The target is the molybdopterin synthase sulfur carrier subunit from Verrucomicrobiota.

Target sequence: MEQMPIDIKVNFFSYFRDLTECESTVLHLPQGTNLDQALSVIRQQYPKMERMERSTLAAVDLEYVAKNHILKAGEEISLFPPVQGG

Starting nanobody, numbered sequentially like the target rather than by an antibody scheme: QVQLQESGGGLVQAGGSLRLSCAASGRTDSLNGVGWFRQAPGKEREFVATISLLYGVRYYTDSVKGRFTISRDNAKNTVYLQMNSLKPDDTAVYYCAARTSESLFSPDEDDYDYWGQGTQVTVSS

Predicted complex (target, then binder):
């Protein structure tokens, strides 16, 4: 029996919305995918994000978690650039 | 021009709970984050938890994850630290700190511009 994929909403904040030309997207990921792997998928889909790897802060359900955090269906990733507007 | 006042400290038995409050007054519209730090006797002050005031993103040091919850009440300019399942090792003076830095969060105490006077938390075995 094949494992069902999980759906993970990704929210882009600040100028990341300009880089991706969207406010959010949904990833369809295998069960067992961790945050670091999901971030790599995002950078593949949105190549302008690649140079921002070291500058990207990621939260899951608005909490900072380790990159090896295993994503669960229904969780949301939020991506923040290092500088927030005043 | 920001003043921080901690409250809610005290003596509690192991396994118990306390809620700390950090009330901010003055020019609070310039603040971007609030953090809690603690200092046990004979140790350096250490980061506990922080919350960004714009987006509500929270971060915790590993030793308190699952036991402590940081939250805020924007209407009262107050940040809370709910401390559950307290252990003797949690005994310390707890400091509230606020930053004007544009970073989303920082565990580094040098990024915090304003500090409260501290409130004592003592956990007996």
């Amino acid at each position: 029996m094949e494992q069902m994929p999980i759906d993970i909403k990704v929210n882009f904040f600040s100028y990341f919305r300009d880089l991706t030309e969207c406010e959010s997207t949904v990833l369809h990921l295998p069960q067992g995918t961790n945050l670091d792997q999901a971030l790599s998928v995002i950078r593949q889909q949105y190549p302008k994000m690649e140079r921002m790897e070291r500058s990207t802060l990621a939260a899951v359900d608005l909490e900072y978690v380790a990159k090896n955090h295993i994503l669960k269906a229904g969780e949301e990733i939020s991506l923040f650039p290092p500088v927030q507007g005043g | 021009q920001v003043q921080l006042q901690e409250s809610g400290g005290g003596l509690v038995q192991a396994g118990g709970s306390l809620r700390l409050s950090c009330a901010a007054s003055g020019r609070t519209d310039s603040l971007n984050g609030v953090g809690w730090f603690r200092q046990a006797p004979g140790k350096e002050r250490e980061f506990v938890a922080t919350i960004s005031l714009l987006y509500g993103v929270r971060y915790y040091t590993d030793s308190v994850k699952g036991r402590f919850t940081i939250s805020r009440d924007n209407a009262k300019n107050t940040v809370y630290l709910q401390m559950n399942s307290l252990k003797p090792d949690d005994t310390a003076v707890y400091y509230c700190a606020a930053r004007t830095s544009e970073s989303l969060f920082s565990p580094d105490e040098d990024d915090y511009d304003y500090w409260g006077q501290g409130t004592q938390v003592t956990v007996s075995s």

All structures and outcomes here come from computed predictions, not from measurements.

Q: Against the starting nanobody, our first reference, is Y55L + Y59W + L104N a gain, a loss or neutral for binding?

A: A large predicted loss. In the reference, binder Tyr55 lies against target Phe13 and Phe80, Tyr59 against target Tyr64, and Leu104 against target Leu57, Phe80 and Gln84. The candidate cannot be placed reliably. Shrinking one nonpolar contact and making another polar may both hurt.

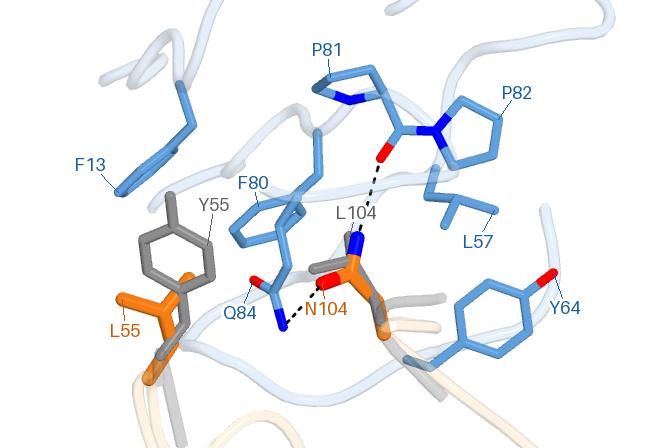
Y55L and L104N near target Phe13, Leu57 and Phe80, with old side chains gray, new ones orange and target residues blue. Here and below, any dashes link polar atoms that lie close in one sampled model; the text follows the consensus of the predictions, so the two can differ.

Q: Does Y55I + G56W + Y59M weaken binding?

A: Yes, it is predicted to be much weaker, again without a dependable pose. Two contacting rings leave CDR2, the second binding loop, while bulky tryptophan replaces a glycine that only grazed target Leu62.

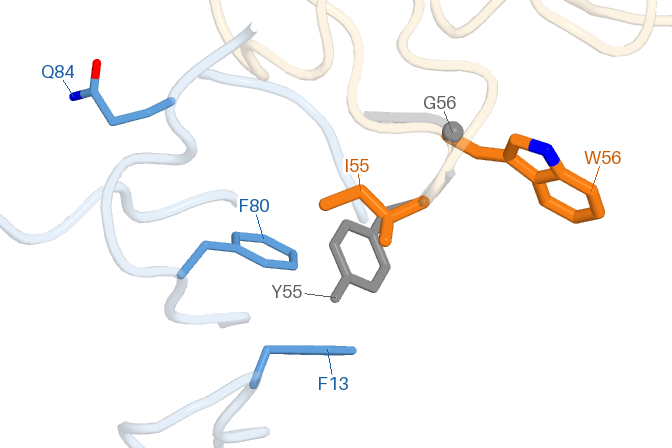
Y55I and G56W beside target Phe13, Phe80 and Gln84.

Q: After R58I + Y59F + L104I, how well does the nanobody bind?

A: Probably less well, and its placement is uncertain. Binder Arg58 hydrogen-bonds to the backbone of target Asp61 and pairs backbone to backbone with Leu62 and Tyr64. Isoleucine's side chain cannot form hydrogen bonds, though the other mutations may also contribute.

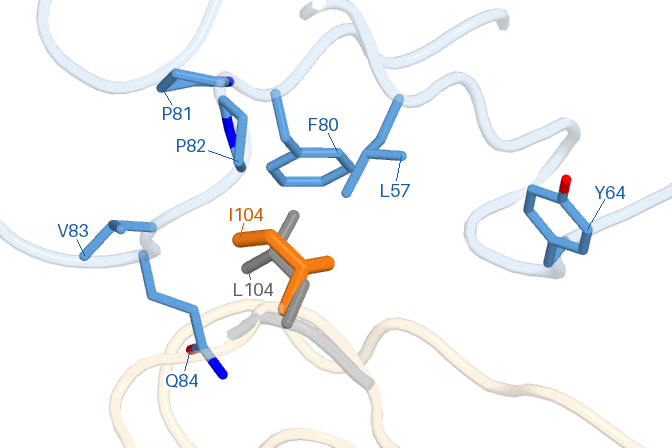
L104I near target Leu57, Phe80 and Gln84.

Q: Would you label L54R + E102P a gain, a loss or neutral?

A: A predicted gain, and this candidate becomes the reference. Binder position 54 has no stable contact either way. In CDR3, Glu102 only skimmed target Pro82, Val83 and Gln84, whereas Pro102 rests on Val83. A rigid, nonpolar ring plausibly suits that valine better than a charge does.

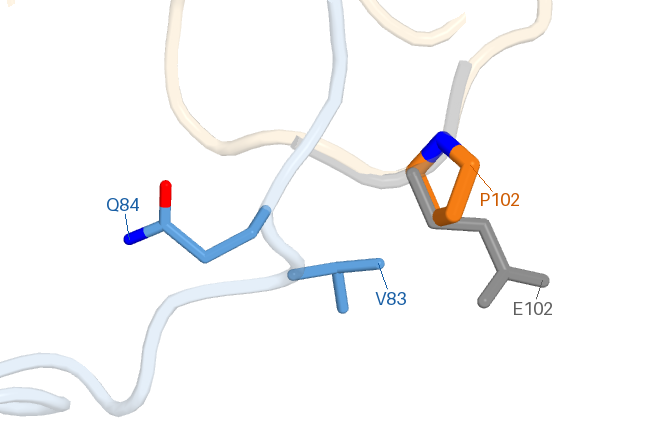
E102P beside target Val83 and Gln84.

Q: Does D29S + V57I + L104Y make a weaker binder?

A: No, a stronger one in the model, and all three mutations carry forward. Binder Tyr104 keeps leucine's contacts with target Leu57 and Phe80, adds Pro81 and Val83, and hydrogen-bonds to the Pro81 backbone. That broader coverage is the likeliest benefit. Binder Ile57 keeps target Phe80 but releases Leu62, while position 29 still makes no lasting contact.

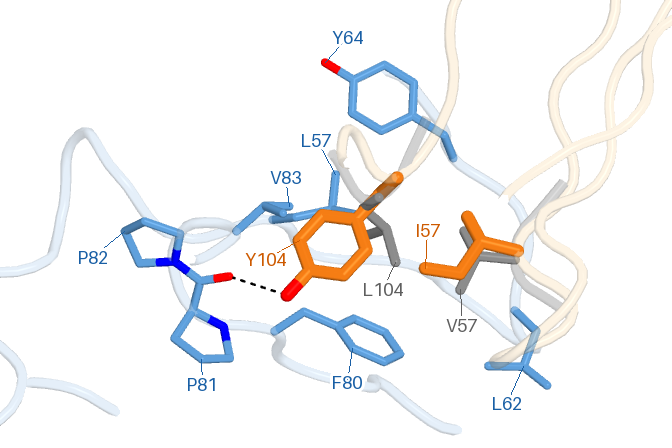
L104Y and V57I among target Leu57, Leu62, Phe80, Pro81 and Val83.

Q: How well does the nanobody bind after Y59N + Y104R?

A: Probably far less well. Binder Asn59 still meets target Tyr64, which Ile57 now touches too. Arg104 preserves the hydrogen bond but loses packing against target Pro81 and Val83, suggesting that the bond alone is not enough.

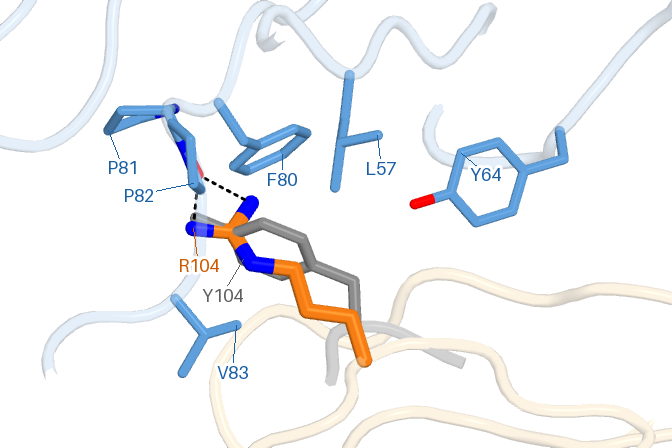
Y104R near target Leu57, Phe80, Pro81 and Val83.

Q: Gain, loss or neutral: which describes S52N + S103E + F105I?

A: A computed gain, giving a new reference. Binder Phe105 was touching only target Tyr64, while Ile105 reaches Leu57 as well, so its branched shape may fit better. Position 52 remains without a stable contact, and position 103 still just brushes target Val83.

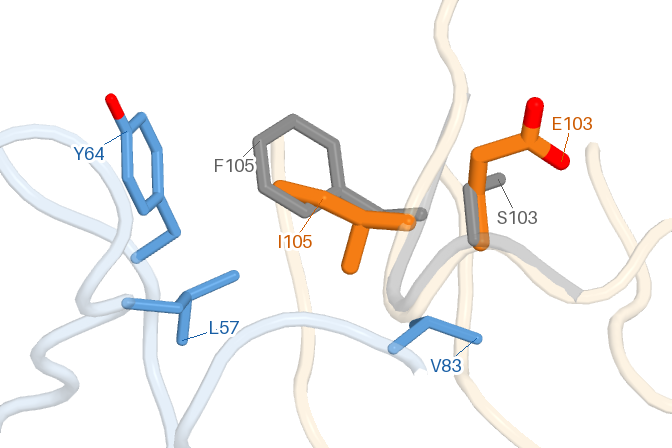
F105I and S103E with target Leu57, Tyr64 and Val83.

Q: Is binding weaker with P102L + Y104H?

A: Yes, weaker by prediction. Binder Leu102 touches target Val83 as proline did. His104 retains the hydrogen bond but gives up packing on target Pro81 and Val83, perhaps because its ring is smaller and more polar.

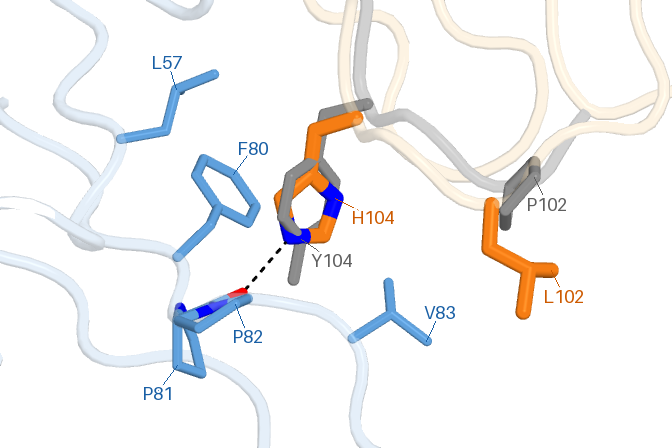
Y104H and P102L near target Phe80, Pro81 and Val83.

Q: After G56S + R58W + Y59V, how does binding fare?

A: Probably much worse, and no trustworthy pose emerges. The mutations alter the binder stretch that runs along target Asp61 to Tyr64, removing the arginine and a contacting ring together. Their separate costs are unknown.

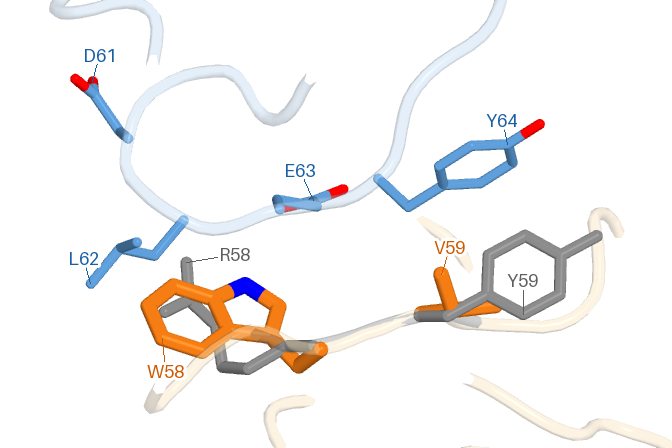
R58W and Y59V, laid onto the reference pose, beside target Asp61, Leu62, Glu63 and Tyr64.

Q: Is G56F + Y104I + I105V a gain, a loss or neutral?

A: A large modelled loss. Binder Ile104 abandons target Phe80, Pro81 and Val83 for Pro82 and Gln84, and Val105 loses hold of target Leu57 and Tyr64. Phe56 hardly engages the target. CDR3 forms new backbone bonds to target Pro82 and Gln84, but these apparently cannot replace the packing.

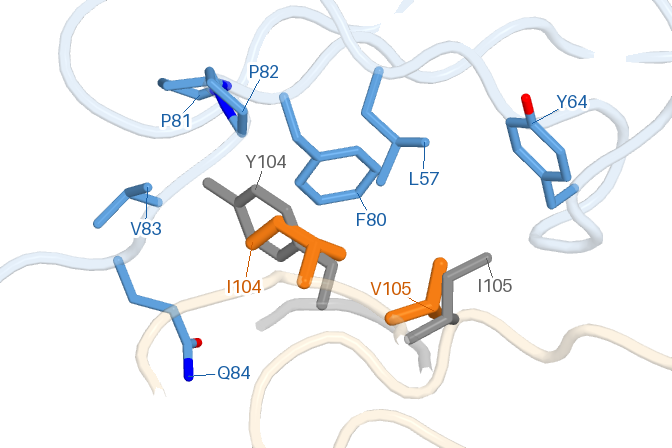
Y104I and I105V near target Leu57, Tyr64, Phe80 and Pro82.

Q: Does Y55F + Y104K weaken the interaction?

A: Yes, greatly, according to the prediction. Binder Phe55 trades target Phe13 for Val83, and Ile105 loses target Tyr64. Lys104 keeps the hydrogen bond and most of tyrosine's neighbours, so the contacts only partly explain the drop. A charged, flexible chain may cover this nonpolar patch poorly.

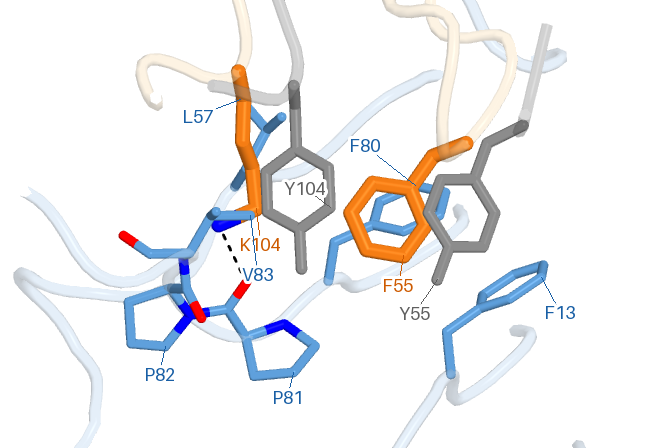
Y104K and Y55F with target Phe13, Leu57, Phe80 and Val83.

Q: With I57V + P102E restoring two starting residues, how well does the nanobody bind?

A: Probably less well than the reference. Binder Val57 touches target Leu62 instead of Leu57, keeping Phe80, and Glu102 only grazes target Val83. This supports the earlier mutations as a pair without separating them.

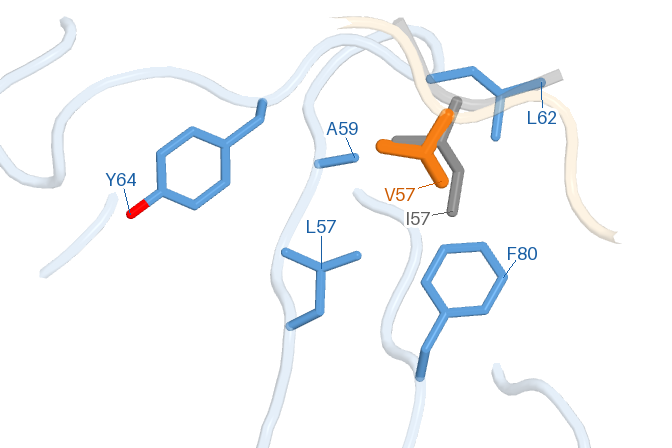
I57V near target Leu57, Leu62 and Phe80.

Q: How would you label Y55V + I57M + R58V: gain, loss or neutral?

A: A large predicted loss. Binder Val55 no longer reaches target Phe13, and Met57 swaps target Leu57 for Ala59 and Tyr64. Val58 keeps the backbone pairing and touches target Glu63, but lacks the Asp61 bond. Binder Tyr104 also loses its bond to target Pro81, and new contacts with Gln84 do not appear to compensate.

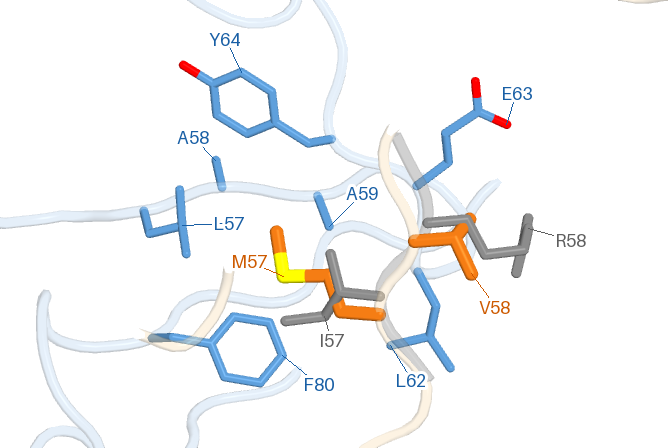
I57M and R58V near target Ala59, Glu63, Tyr64 and Phe80.

Q: Does I57L + R58V + I105V make the nanobody a weaker binder?

A: Yes, a far weaker one is expected. Binder Val58 again pairs with the target backbone without bonding to Asp61. Binder position 57 exchanges target Leu57 for Leu62, and Val105, one carbon short of isoleucine, leaves target Tyr64 and scarcely reaches Leu57. Lost bonding and thinner packing could both matter.

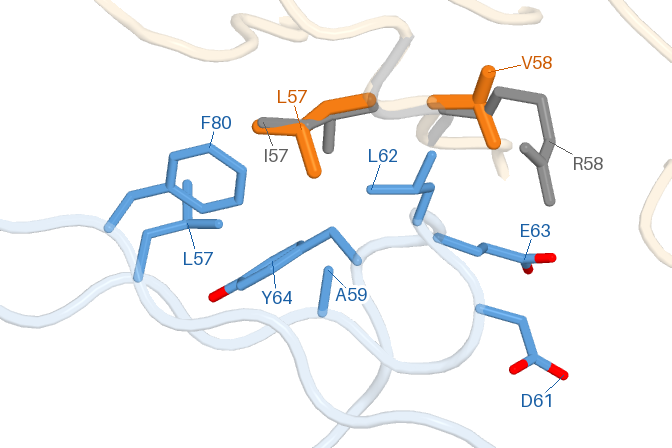
I57L and R58V beside target Leu57, Asp61, Leu62 and Phe80.

Q: After R58N + Y104Q, how well does it bind?

A: Probably far less well, with no reliable placement. Both amides can form hydrogen bonds, but asparagine lacks arginine's reach and glutamine lacks tyrosine's flat face, so polarity alone seems insufficient.

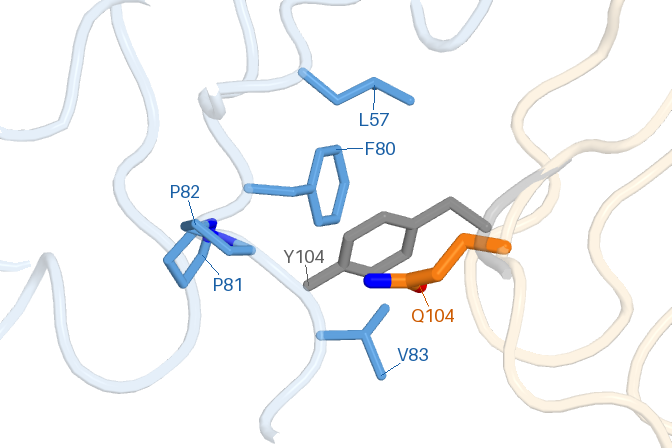
Y104Q, laid onto the reference pose, near target Leu57, Phe80 and Pro81.

Q: Is Y55F + G56K + Y104V a gain, a loss or neutral?

A: A large computed loss. Binder Phe55 holds both target Phe13 and Phe80 this time, while Lys56 only skims target Leu62. Val104, like isoleucine earlier, leaves target Phe80 and Pro81 and bonds to the Pro82 backbone. Binder Ile57 and Ile105 each lose a contact too, hinting that the tyrosine helps seat its neighbours.

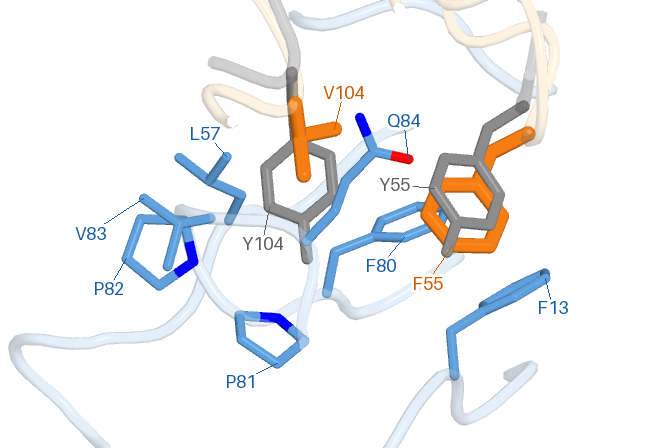
Y104V and Y55F among target Phe13, Phe80, Pro82 and Gln84.

Q: Does I57R + Y104H weaken binding?

A: Yes, sharply in the model, which finds no convincing pose. Histidine appeared in a milder loss earlier, so the extra damage may come from placing a charge where binder Ile57 met nonpolar target Leu57 and Phe80.

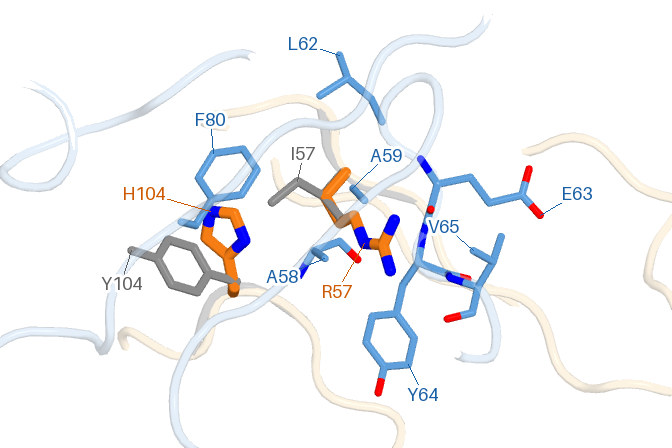
Y104H and I57R, laid onto the reference pose, near target Ala59, Leu62, Tyr64 and Phe80.

Q: How well does the nanobody bind after I57F + Y59L + I105W?

A: Probably about as well as before, so the reference stays. The pose shifts: binder Phe57 spreads over target Phe13, Ala59, Leu62, Ser78 and Phe80, Trp105 covers Ala59, Tyr64 and Phe80, and Leu59 keeps Tyr64. CDR3 gains bonds to target Pro82 and Gln84. However, binder Tyr55 loses target Phe80, and Tyr104 loses target Leu57 and the Pro81 bond. The gains and losses seem to cancel.

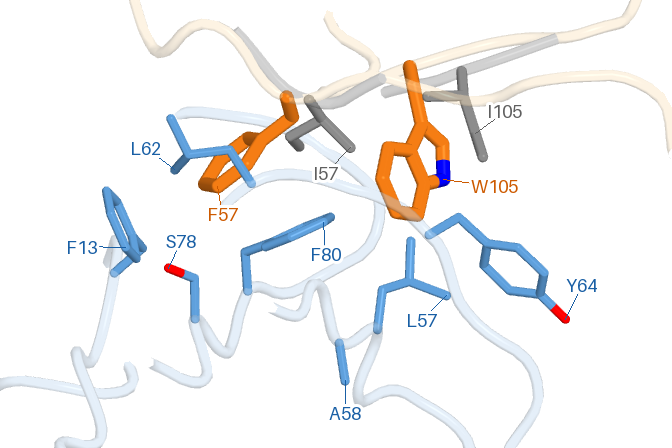
I57F and I105W among target Phe13, Leu62, Tyr64, Ser78 and Phe80.

The best design carries D29S + S52N + L54R + V57I + E102P + S103E + L104Y + F105I. It is predicted to bind far better than the start, with a confidently modelled interface.

Final sequence: QVQLQESGGGLVQAGGSLRLSCAASGRTSSLNGVGWFRQAPGKEREFVATINLRYGIRYYTDSVKGRFTISRDNAKNTVYLQMNSLKPDDTAVYYCAARTSPEYISPDEDDYDYWGQGTQVTVSS

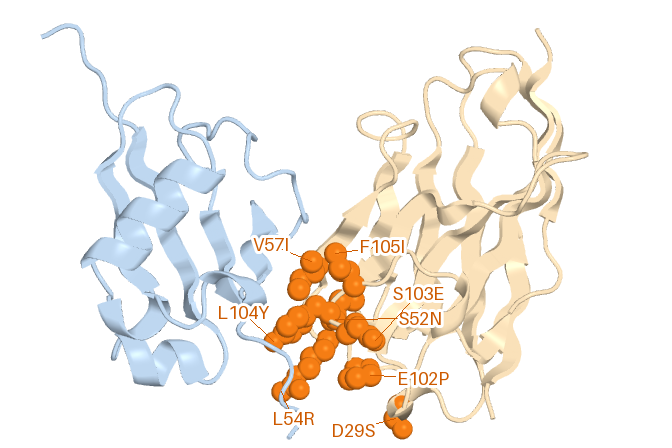
The final complex, with the target pale blue, the binder pale orange and side chains that differ from the start as orange spheres.

The predictions favor nonpolar cover for target Phe13, Leu57, Tyr64, Phe80 and Val83, together with hydrogen bonds to the target backbone. In CDR2, that means Tyr55 against the two phenylalanines, Ile57 against target Leu57 and Phe80, and Arg58 bonding along target Asp61, Leu62 and Tyr64. Binder Tyr59 covers target Tyr64, though leucine is tolerated in a shifted pose, and framework Tyr60 rests on target Glu63. In CDR3, they favor Pro102 on target Val83, Ile105 bridging target Leu57 and Tyr64, and Tyr104, which combines broad packing with a bond to target Pro81.

They disfavor replacing binder Tyr55, Gly56, Arg58 or Tyr104, putting a charge at 57 or 102, and shrinking 105 to valine. Every candidate combines mutations, so these preferences are inferences from recurring patterns.